# Designing an antibody against ribosomal protein L7A

The target is large subunit ribosomal protein L7A from Bacillota: MFNELKNHKVIGVKQTIKTLKGLCGDEEIIVYVADDAENSVLSSLLKVTEELNIEVQRVATMKELGELCGIDVGAAAALLFKQ

The starting antibody Fv: VH: EVQLQQSGAELVKPGASVKLSCTASGFSISNLYLHWVKQRPEQGLEWIGRINLKRGSTKYDPKFQGKATITADTSSNTAYLQLSSLTSEDTAVYYCARLLNKNYWGQGTTLTVSS VL: DIVLTQSQKFMSTSVGDRVSVTCKASQNVLHALAWYQQKPGQSPKALIYSASYRYSGVPDRFTGSGSGTDFTLTISNVQSEDLAEYFCQQDLSRVTTFGGGTKLEIK

This is the structural model for those sequences.
């Protein structure tokens, strides 16, 4: 569960992209994506992660990713700041 | 073609310093981290640290603070590992690598510290 | 540092068998665990990321499982070319760490 990590997560494709584009330090981050999310939903995020050489980790479903994030709905993507 | 090309083997005396190199080619250089990993016989893999090739910022395992210095030349996409005050404990193969999802390893550089 | 313990330093098996290599983390690493293979005289090669996802080109006889603190790499239908040392690695923290390794011998 991401909930055990101190308050350093961002949930959702648009918020993850915004966070990635706003990074100005040397933050180390992991981007999580759900394998069952539609390509049209993820395409902009995956392009940004490739351009920025960002670690991408996968979970099987949006339901699982939502559960990891501690929310009652599915998530297609999330960003985690490494501790 | 993606490559991490490391400098050649080194034979050095205790107390000296050495500087190893690793040149990246065929990668996007935006936010590119290169990692240094030490492997002694029977000791496994030890992460030394990493550098952002473009920004020059570093992070080290505390065990290597004072022993290792990682630098970079952004114009040549080259990272360097400098090891100081060499002892027999520094005899190892040193790898540079890009880790995790985009995982590539250099060929390794053998360092031998011997009287 | 997060310590990764591979309790078996050496394992011996036969072609066609199934073998499991274990890795235990000193604290919860979620799914941020990778597996590497290092054949004699070669650089490490990545097999698994995110605990259970294979890198491209890795045979499907290599299977990763687990989450949190307990992880397993299972090699089914072991082949002679699987003679190697296997390492786990965590990437949850900024200081990444490796397990001590498990040397797999093929009889």
């Amino acid at each position: 569960m991401f909930n055990e990590l101190k308050n350093h997560k961002v949930i959702g494709v648009k918020q993850t992209i915004k966070t990635l584009k706003g990074l100005c330090g040397d933050e180390e981050i992991i981007v999580y994506v759900a394998d069952d999310a539609e390509n049209s939903v993820l395409s902009s995020l995956l392009k940004v992660t490739e351009e920025l050489n960002i670690e991408v980790q996968r979970v099987a479903t949006m339901k699982e990713l939502g559960e990891l994030c501690g929310i009652d709905v599915g998530a297609a993507a999330a960003l985690l700041f490494k501790q | 073609e993606v490559q991490l090309q490391q400098s050649g083997a080194e034979l050095v005396k205790p107390g000296a310093s050495v500087k190893l190199s690793c040149t990246a080619s065929g990668f996007s250089i935006s936010n590119l981290y290169l990692h240094w990993v030490k492997q002694r016989p029977e000791q496994g893999l030890e992460w030394i640290g990493r550098i952002n090739l473009k920004r020059g910022s570093t992070k080290y395992d505390p065990k290597f603070q004072g022993k290792a210095t990682i630098t970079a030349d952004t114009s040549s996409n080259t990272a360097y590992l400098q090891l100081s005050s060499l002892t027999s404990e520094d005899t190892a193969v040193y790898y540079c690598a890009r880790l995790l999802n985009k995982n590539y390893w250099g060929q390794g550089t053998t360092l031998t510290v011997s009287s | 540092d997060i310590v990764l313990t591979q309790s078996q330093k050496f394992m011996s098996t036969s072609v066609g068998d199934r073998v499991s290599v274990t890795c235990k983390a000193s604290q919860n690493v979620l799914h941020a665990l990778a597996w590497y293979q290092q054949k004699p005289g070669q650089s490490p090669k990545a097999l698994i990321y995110s605990a259970s996802y294979r890198y491209s080109g890795v045979p499907d006889r290599f299977t990763g499982s687990g989450s949190g603190t307990d992880f397993t790499l299972t090699i089914s239908n072991v082949q002679s070319e699987d003679l190697a040392e296997y390492f786990c690695q965590q990437d949850l923290s900024r200081v990444t760490t490796f397990g001590g390794g498990t040397k797999l011998e093929i009889k």

All structures here are computed, and whether a change strengthens, weakens or preserves binding is a prediction rather than a measurement.

## The light chain and the target's C-terminus

Q: What happens with phenylalanine in place of H:Ser28, aspartate in place of L:Tyr49 and histidine in place of L:Asp91? (H: and L: mark the antibody's heavy and light chains, each numbered sequentially; unprefixed residues are the target's.) The serine's backbone hydrogen-bonds to Asn53, the tyrosine bonds and packs with Arg58, and the aspartate sits near Glu55 while its backbone bonds to Lys82.

A: The candidate scores level with the start, which remains the running best. Histidine turns a like-charge pairing into a hydrogen bond with Glu55, but L:Asp49 creates another beside the same residue, and H:Phe28 finds no stable partner. These effects may cancel.

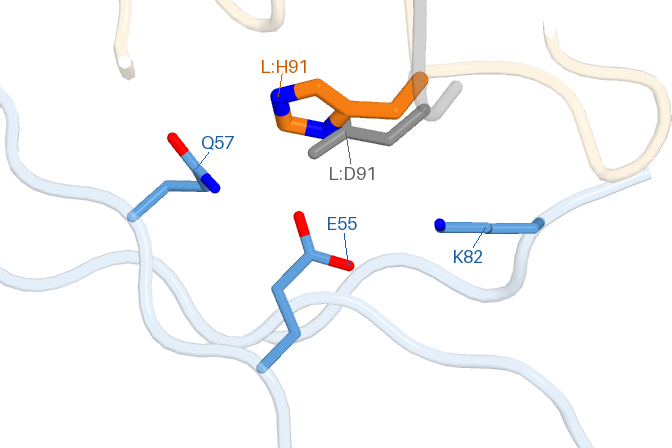
Histidine in place of L:Asp91 near Glu55, Gln57 and Lys82, with the old side chain gray, the new one orange and the target's residues blue. Each close-up shows one of several predicted models, with close polar atoms joined by dashes; the text follows the consensus of the predictions, so the two can differ.

Q: What about threonine in place of L:Arg94, which lies in CDR-L3 against Glu28, Lys82 and Gln83?

A: This is a predicted gain and becomes the running best. Threonine keeps all three contacts and adds a hydrogen bond to the backbone of Gln83. Removing a long, positive side chain from beside Lys82 may also help.

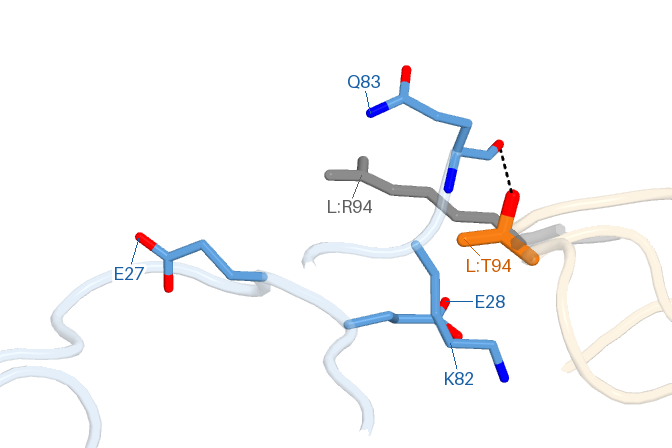
Threonine in place of L:Arg94, with Glu27, Glu28, Lys82 and Gln83.

## The acidic loop and Asn53

Q: How does glutamate fare in place of H:Tyr33, a CDR-H1 residue that bonds and packs with Asp26?

A: It scores below the running best. The Asp26 contacts vanish, and the new carboxylate lands near Glu28. With Asp26, Glu27 and Glu28 in a row, this patch probably repels additional negative charge.

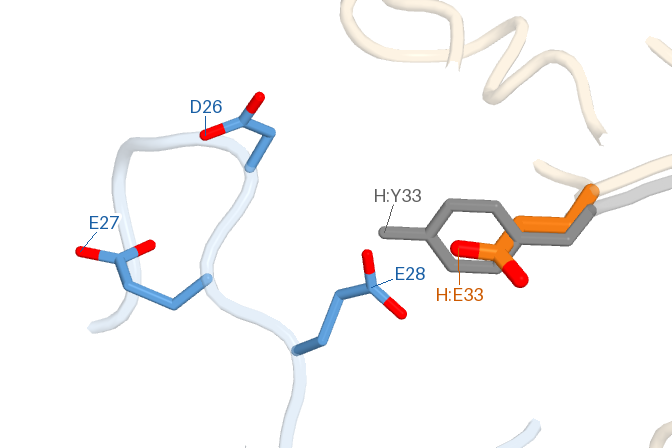
Glutamate in place of H:Tyr33, with Asp26, Glu27 and Glu28.

Q: And proline in place of H:Asn52, which hydrogen-bonds to Asp26 from CDR-H2?

A: The candidate comes out behind in the prediction. Proline makes no lasting contact, and although its neighbors find new ones, H:Ser28 and H:Arg98 let go of Asn53. The rigid ring may reshape the loop and shift the heavy chain.

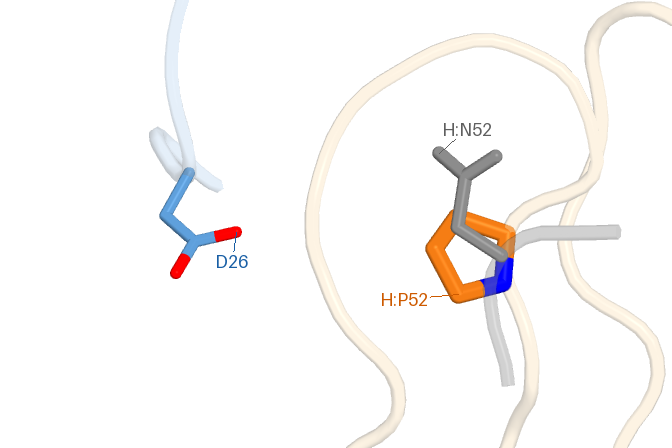
Proline in place of H:Asn52, beside Asp26.

Q: What follows from asparagine in place of H:Ser30, tryptophan in place of H:Arg98 and proline in place of L:Asp91? The serine bonds to Asn53 and the Glu51 backbone, the arginine bonds and packs with Asn53, and the aspartate forms a salt bridge with Lys82.

A: The predicted loss is large, and the complex cannot be modelled reliably. Tryptophan's bulk or proline's backbone constraint could be responsible, but the replacements cannot be separated.

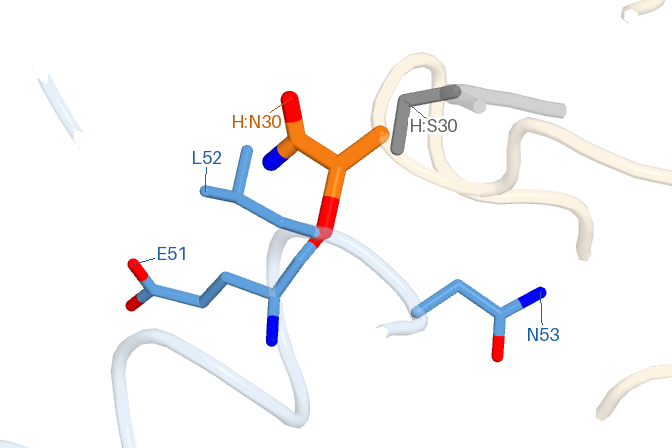
Asparagine in place of H:Ser30, with Glu51, Leu52 and Asn53.

Q: What does lysine do in place of H:Arg98, the residue at the base of CDR-H3 that touches Asn53?

A: The score is essentially unchanged, so arginine stays. Lysine only grazes Asn53, while H:Asn31 picks up a bond to the Leu52 backbone and L:Tyr49 one to Arg58. Arginine's contact seems dispensable, at least when the charge is kept.

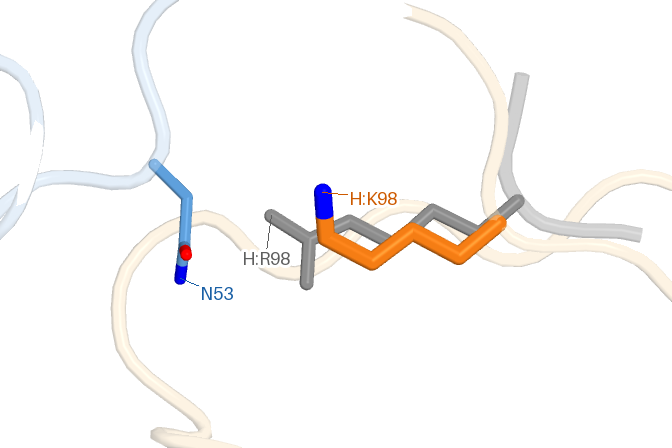
Lysine in place of H:Arg98, beside Asn53.

## The strands and the neighboring loops

Q: What comes of lysine in place of L:Tyr53, threonine in place of L:Asp91 and asparagine in place of L:Thr94? The tyrosine bonds to Asp35 and rests on Arg58, the aspartate pairs with Lys82, and the threonine touches Glu28, Lys82 and Gln83.

A: This candidate is far inferior by the score, with no dependable binding pose. Trading an aromatic ring for a positive charge beside Arg58 is one plausible cause, though the other replacements may contribute.

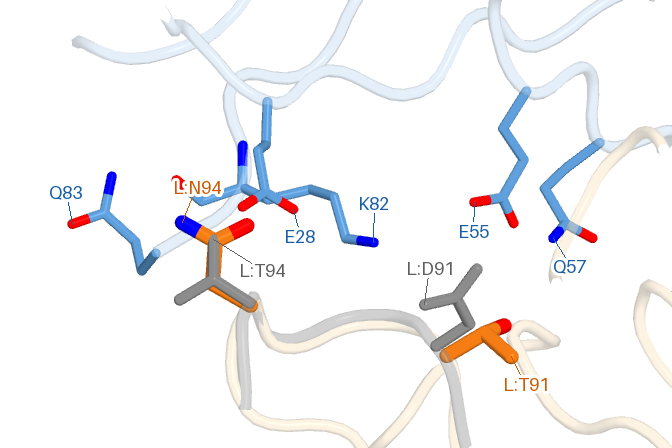
Asparagine in place of L:Thr94 and threonine in place of L:Asp91, overlaid on the earlier design's pose with Glu28, Glu55, Gln57, Lys82 and Gln83.

Q: How about arginine in place of H:Tyr33 and glutamine in place of L:Leu92? The tyrosine engages Asp26, while the leucine only brushes Ile30, Tyr32, Leu80, Lys82 and Gln83.

A: The pair comes out far ahead in the prediction and becomes the running best. Arginine forms a salt bridge with Glu28 and bonds to the backbones of Gly25 and Glu27, while glutamine hydrogen-bonds to Tyr32. A positive group with several hydrogen-bond donors suits the acidic loop, and glutamine gives a loosely placed position a definite partner. Either or both may drive the gain.

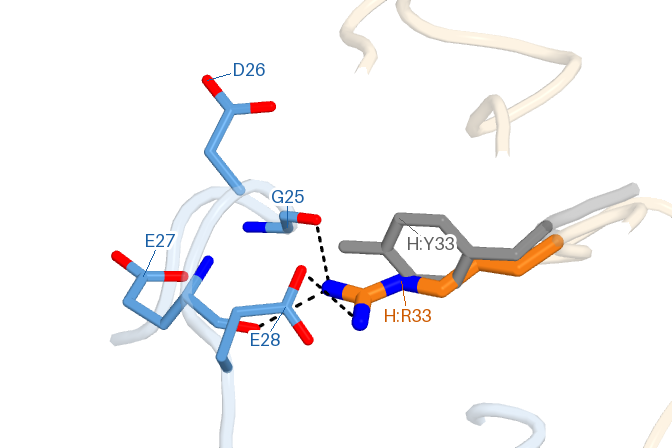
Arginine in place of H:Tyr33, with Gly25, Asp26, Glu27 and Glu28.

Q: What changes with methionine in place of L:Thr94, which now rests on Glu28 and bonds to the Gln83 backbone through both its side chain and its own backbone?

A: The two score about the same, and threonine is retained. Methionine keeps the backbone bond and packs against Glu28 and Gln83. That packing may offset the missing hydroxyl bond, which appears not to be essential.

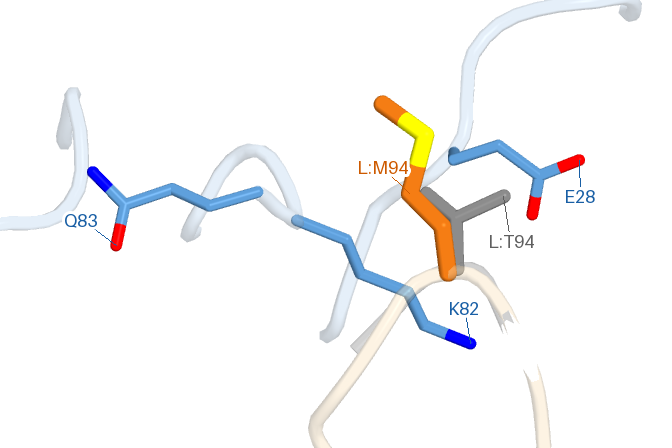
Methionine in place of L:Thr94, with Glu28, Lys82 and Gln83.

Q: What is the effect of phenylalanine in place of H:Arg33, glutamine in place of H:Asn101 and asparagine in place of L:Asp91? The arginine holds the acidic loop, the asparagine bonds and packs with Val56, and the aspartate bridges to Lys82.

A: The result is a large predicted loss. L:Asn91 bonds to Glu55 and Lys82, and H:Gln101 keeps the Val56 backbone bond, but H:Phe33 has no consistent contact. Losing arginine's network is the likeliest cause, although it is not tested alone.

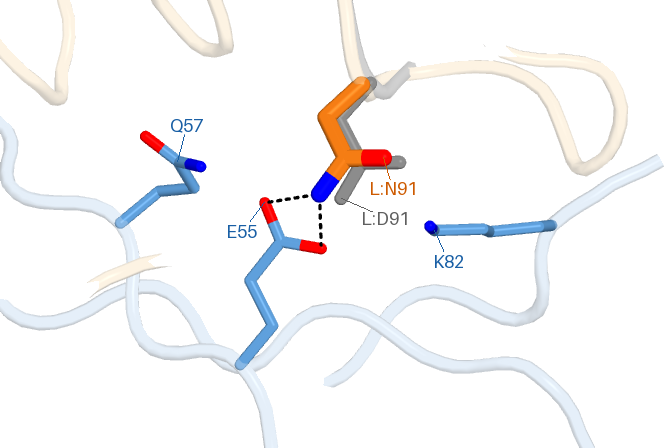
Asparagine in place of L:Asp91, with Glu55, Gln57 and Lys82.

## The Val59 patch and the rim

Q: How does CDR-L1 respond to histidine in place of L:Gln27, tryptophan in place of L:His31 and serine in place of L:Ala32? The glutamine has no regular partner, the histidine touches Val59 and bonds to Glu64, and the alanine rests on Gln57.

A: The prediction is a tie, and the running best stands. Tryptophan spreads over Tyr32, Val59, Glu64 and Leu68, serine bonds to Tyr32, and L:His27 stays out of contact. The added packing may only repay the lost Glu64 bond and Gln57 contact.

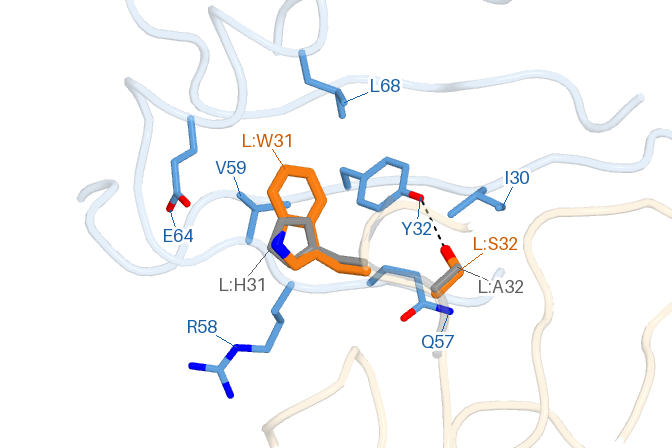
Tryptophan in place of L:His31 and serine in place of L:Ala32, with Tyr32, Gln57, Val59, Glu64 and Leu68.

Q: And tyrosine in place of H:Ser28, whose backbone bonds to Asn53?

A: It scores neither above nor below the running best and is not carried forward. The same bond persists, probably because it does not involve the side chain.

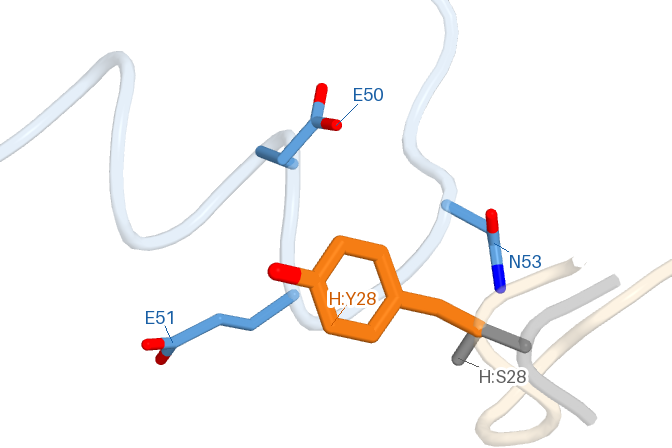
Tyrosine in place of H:Ser28, with Glu50, Glu51 and Asn53.

Q: What results from tyrosine in place of H:Arg33, phenylalanine in place of L:His31 and glycine in place of L:Gln92? These positions currently engage the acidic loop, Val59 with Glu64, and Tyr32, respectively.

A: The candidate scores far below the running best. Phenylalanine packs on Val59 and Leu68, but tyrosine offers just a bond to Asp26, and glycine cannot reach Tyr32. Giving up both the salt bridge and the glutamine's bond probably explains the drop.

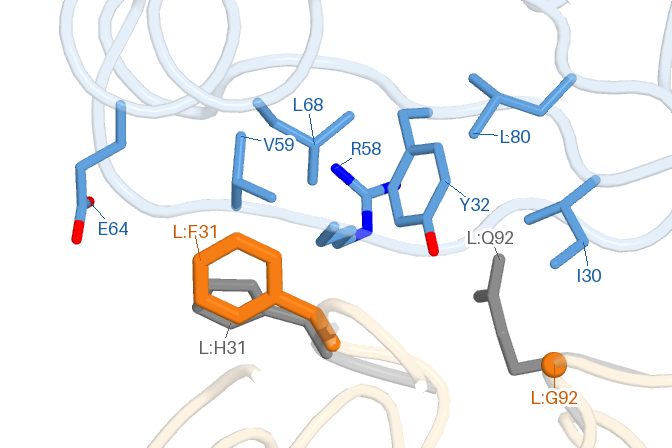
Phenylalanine in place of L:His31 and glycine in place of L:Gln92, with Ile30, Tyr32, Val59, Glu64 and Leu68.

Q: What about leucine in place of H:Asn52, phenylalanine in place of L:His31 and serine in place of L:Asp91? The asparagine now bonds to the Gly25 backbone, the histidine meets Val59 and Glu64, and the aspartate pairs with Lys82 close to Glu55.

A: This combination is superior by the score and becomes the running best. Leucine packs on Asp26, and phenylalanine covers Tyr32, Val59, Glu64 and Leu68. Serine gives up the salt bridge but bonds to Glu55 and Gln57. Fuller packing and relief of charge repulsion are both plausible reasons, and no single replacement can claim the credit.

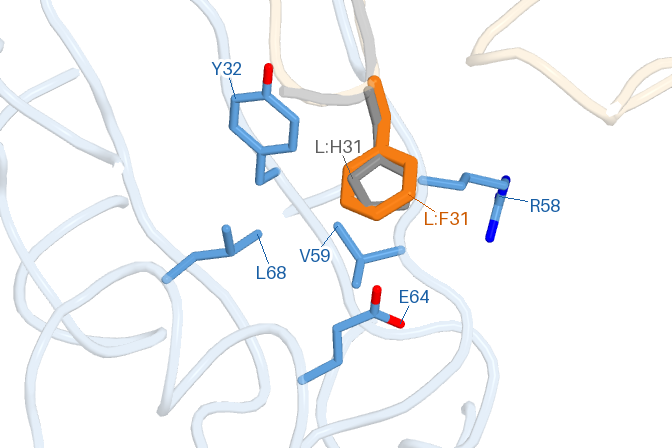
Phenylalanine in place of L:His31, with Tyr32, Arg58, Val59, Glu64 and Leu68.

## Around Glu28 and Arg58

Q: What happens with leucine in place of H:Arg33 and tyrosine in place of L:Thr94? The arginine binds Glu28 and the Glu27 backbone, while the threonine touches Glu28 and bonds to Gln83.

A: The pair is inferior by the score. Leucine loses touch with the target, and tyrosine packs on Glu28, Lys82 and Gln83 without the hydrogen bonds. Nonpolar contact seems a poor substitute for the polar links here.

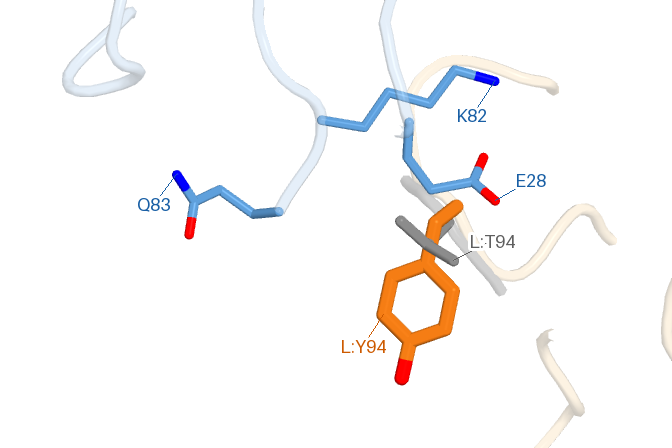
Tyrosine in place of L:Thr94, with Glu28, Lys82 and Gln83.

Q: What do phenylalanine in place of H:Leu52 and aspartates in place of L:Ser50 and L:Thr94 do? The leucine rests on Asp26, the serine bonds to Gln57 and the Arg58 backbone, and the threonine lies against Glu28 and Gln83.

A: The candidate falls far behind in the prediction, and its placement on the target is uncertain. An aspartate beside Glu28 could be repelled, and the larger residues could crowd the other two sites, but no reliable contacts are available to check this.

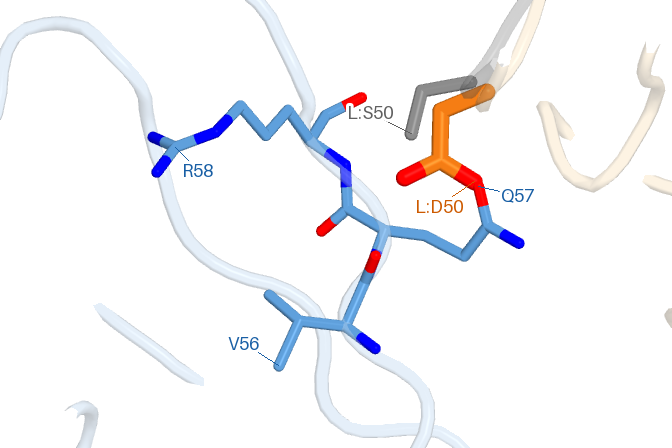
Aspartate in place of L:Ser50, overlaid on the earlier design's pose with Val56, Gln57 and Arg58.

Q: How do tyrosine in place of H:Arg33, asparagine in place of H:Leu52 and leucine in place of L:Gln92 compare? These starting residues displace the ones contacting Glu27 and Glu28, Asp26, and Tyr32, respectively.

A: They bring a large predicted loss. Tyrosine and asparagine both bond to Asp26, but arginine's salt bridge disappears, and neither L:Leu92 nor L:Phe31 holds Tyr32 firmly. The Asp26 bonds apparently cannot make up the difference.

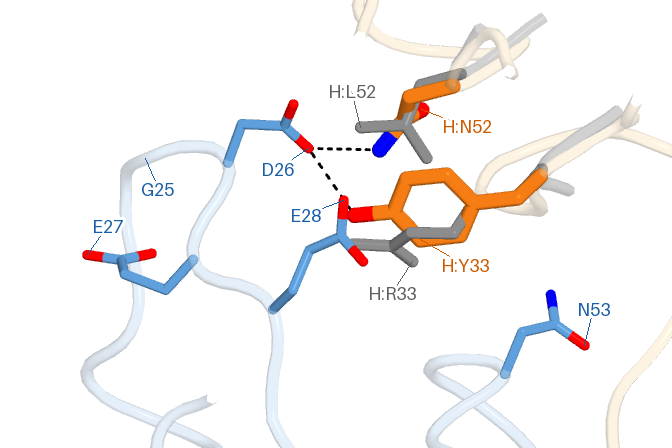
Tyrosine in place of H:Arg33 and asparagine in place of H:Leu52, with Gly25, Asp26, Glu27, Glu28 and Asn53.

## What the target wants

The best design overall carries H:Arg33, H:Leu52, L:Phe31, L:Ser91, L:Gln92 and L:Thr94. It scores far above the start, with a confidently modelled interface.

Its sequence: VH: EVQLQQSGAELVKPGASVKLSCTASGFSISNLRLHWVKQRPEQGLEWIGRILLKRGSTKYDPKFQGKATITADTSSNTAYLQLSSLTSEDTAVYYCARLLNKNYWGQGTTLTVSS VL: DIVLTQSQKFMSTSVGDRVSVTCKASQNVLFALAWYQQKPGQSPKALIYSASYRYSGVPDRFTGSGSGTDFTLTISNVQSEDLAEYFCQQSQSTVTTFGGGTKLEIK

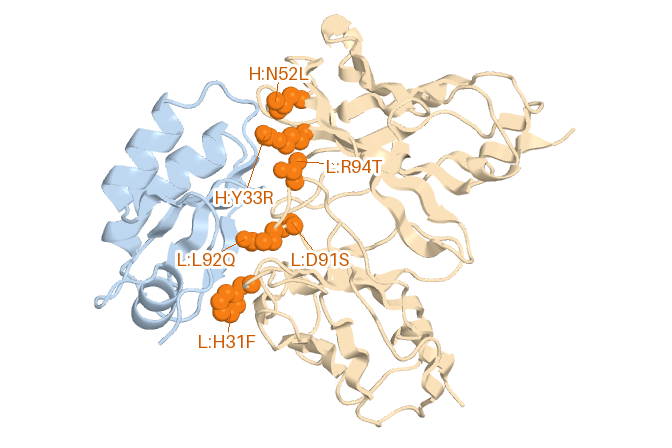
The final complex, with the target pale blue, the binder pale orange and side chains that differ from the start as orange spheres.

The predictions favor positive charge facing the acidic loop. H:Arg33 joins H:Arg50 in bridging to Glu28, and every candidate that removes H:Arg33 falls behind, though always alongside other replacements. Nearby, H:Leu52 packs on Asp26 and H:Arg55 bonds to the Cys24 backbone.

On the light chain, they favor an aromatic ring at L:31 over Val59 and Leu68, a hydrogen-bonding glutamine at L:92 for Tyr32, and a small, neutral hydroxyl at L:91 for Glu55 and Gln57. These preferences all come from combined replacements. The one isolated gain is threonine in place of L:Arg94, where methionine does about as well.

The rest of the modelled interface relies on retained residues: L:Ser50 and L:Tyr53 along Gln57, Arg58 and Asp35, H:Asn101 on Val56, H:Lys102 on Glu50, and H:Asn31 on Glu51 through Asn53. H:28 tolerates tyrosine and H:98 tolerates lysine, with no predicted benefit.

The predictions argue against negative charge near Glu28, proline at H:52, and trading the polar links to Glu28 and Tyr32 for packing alone.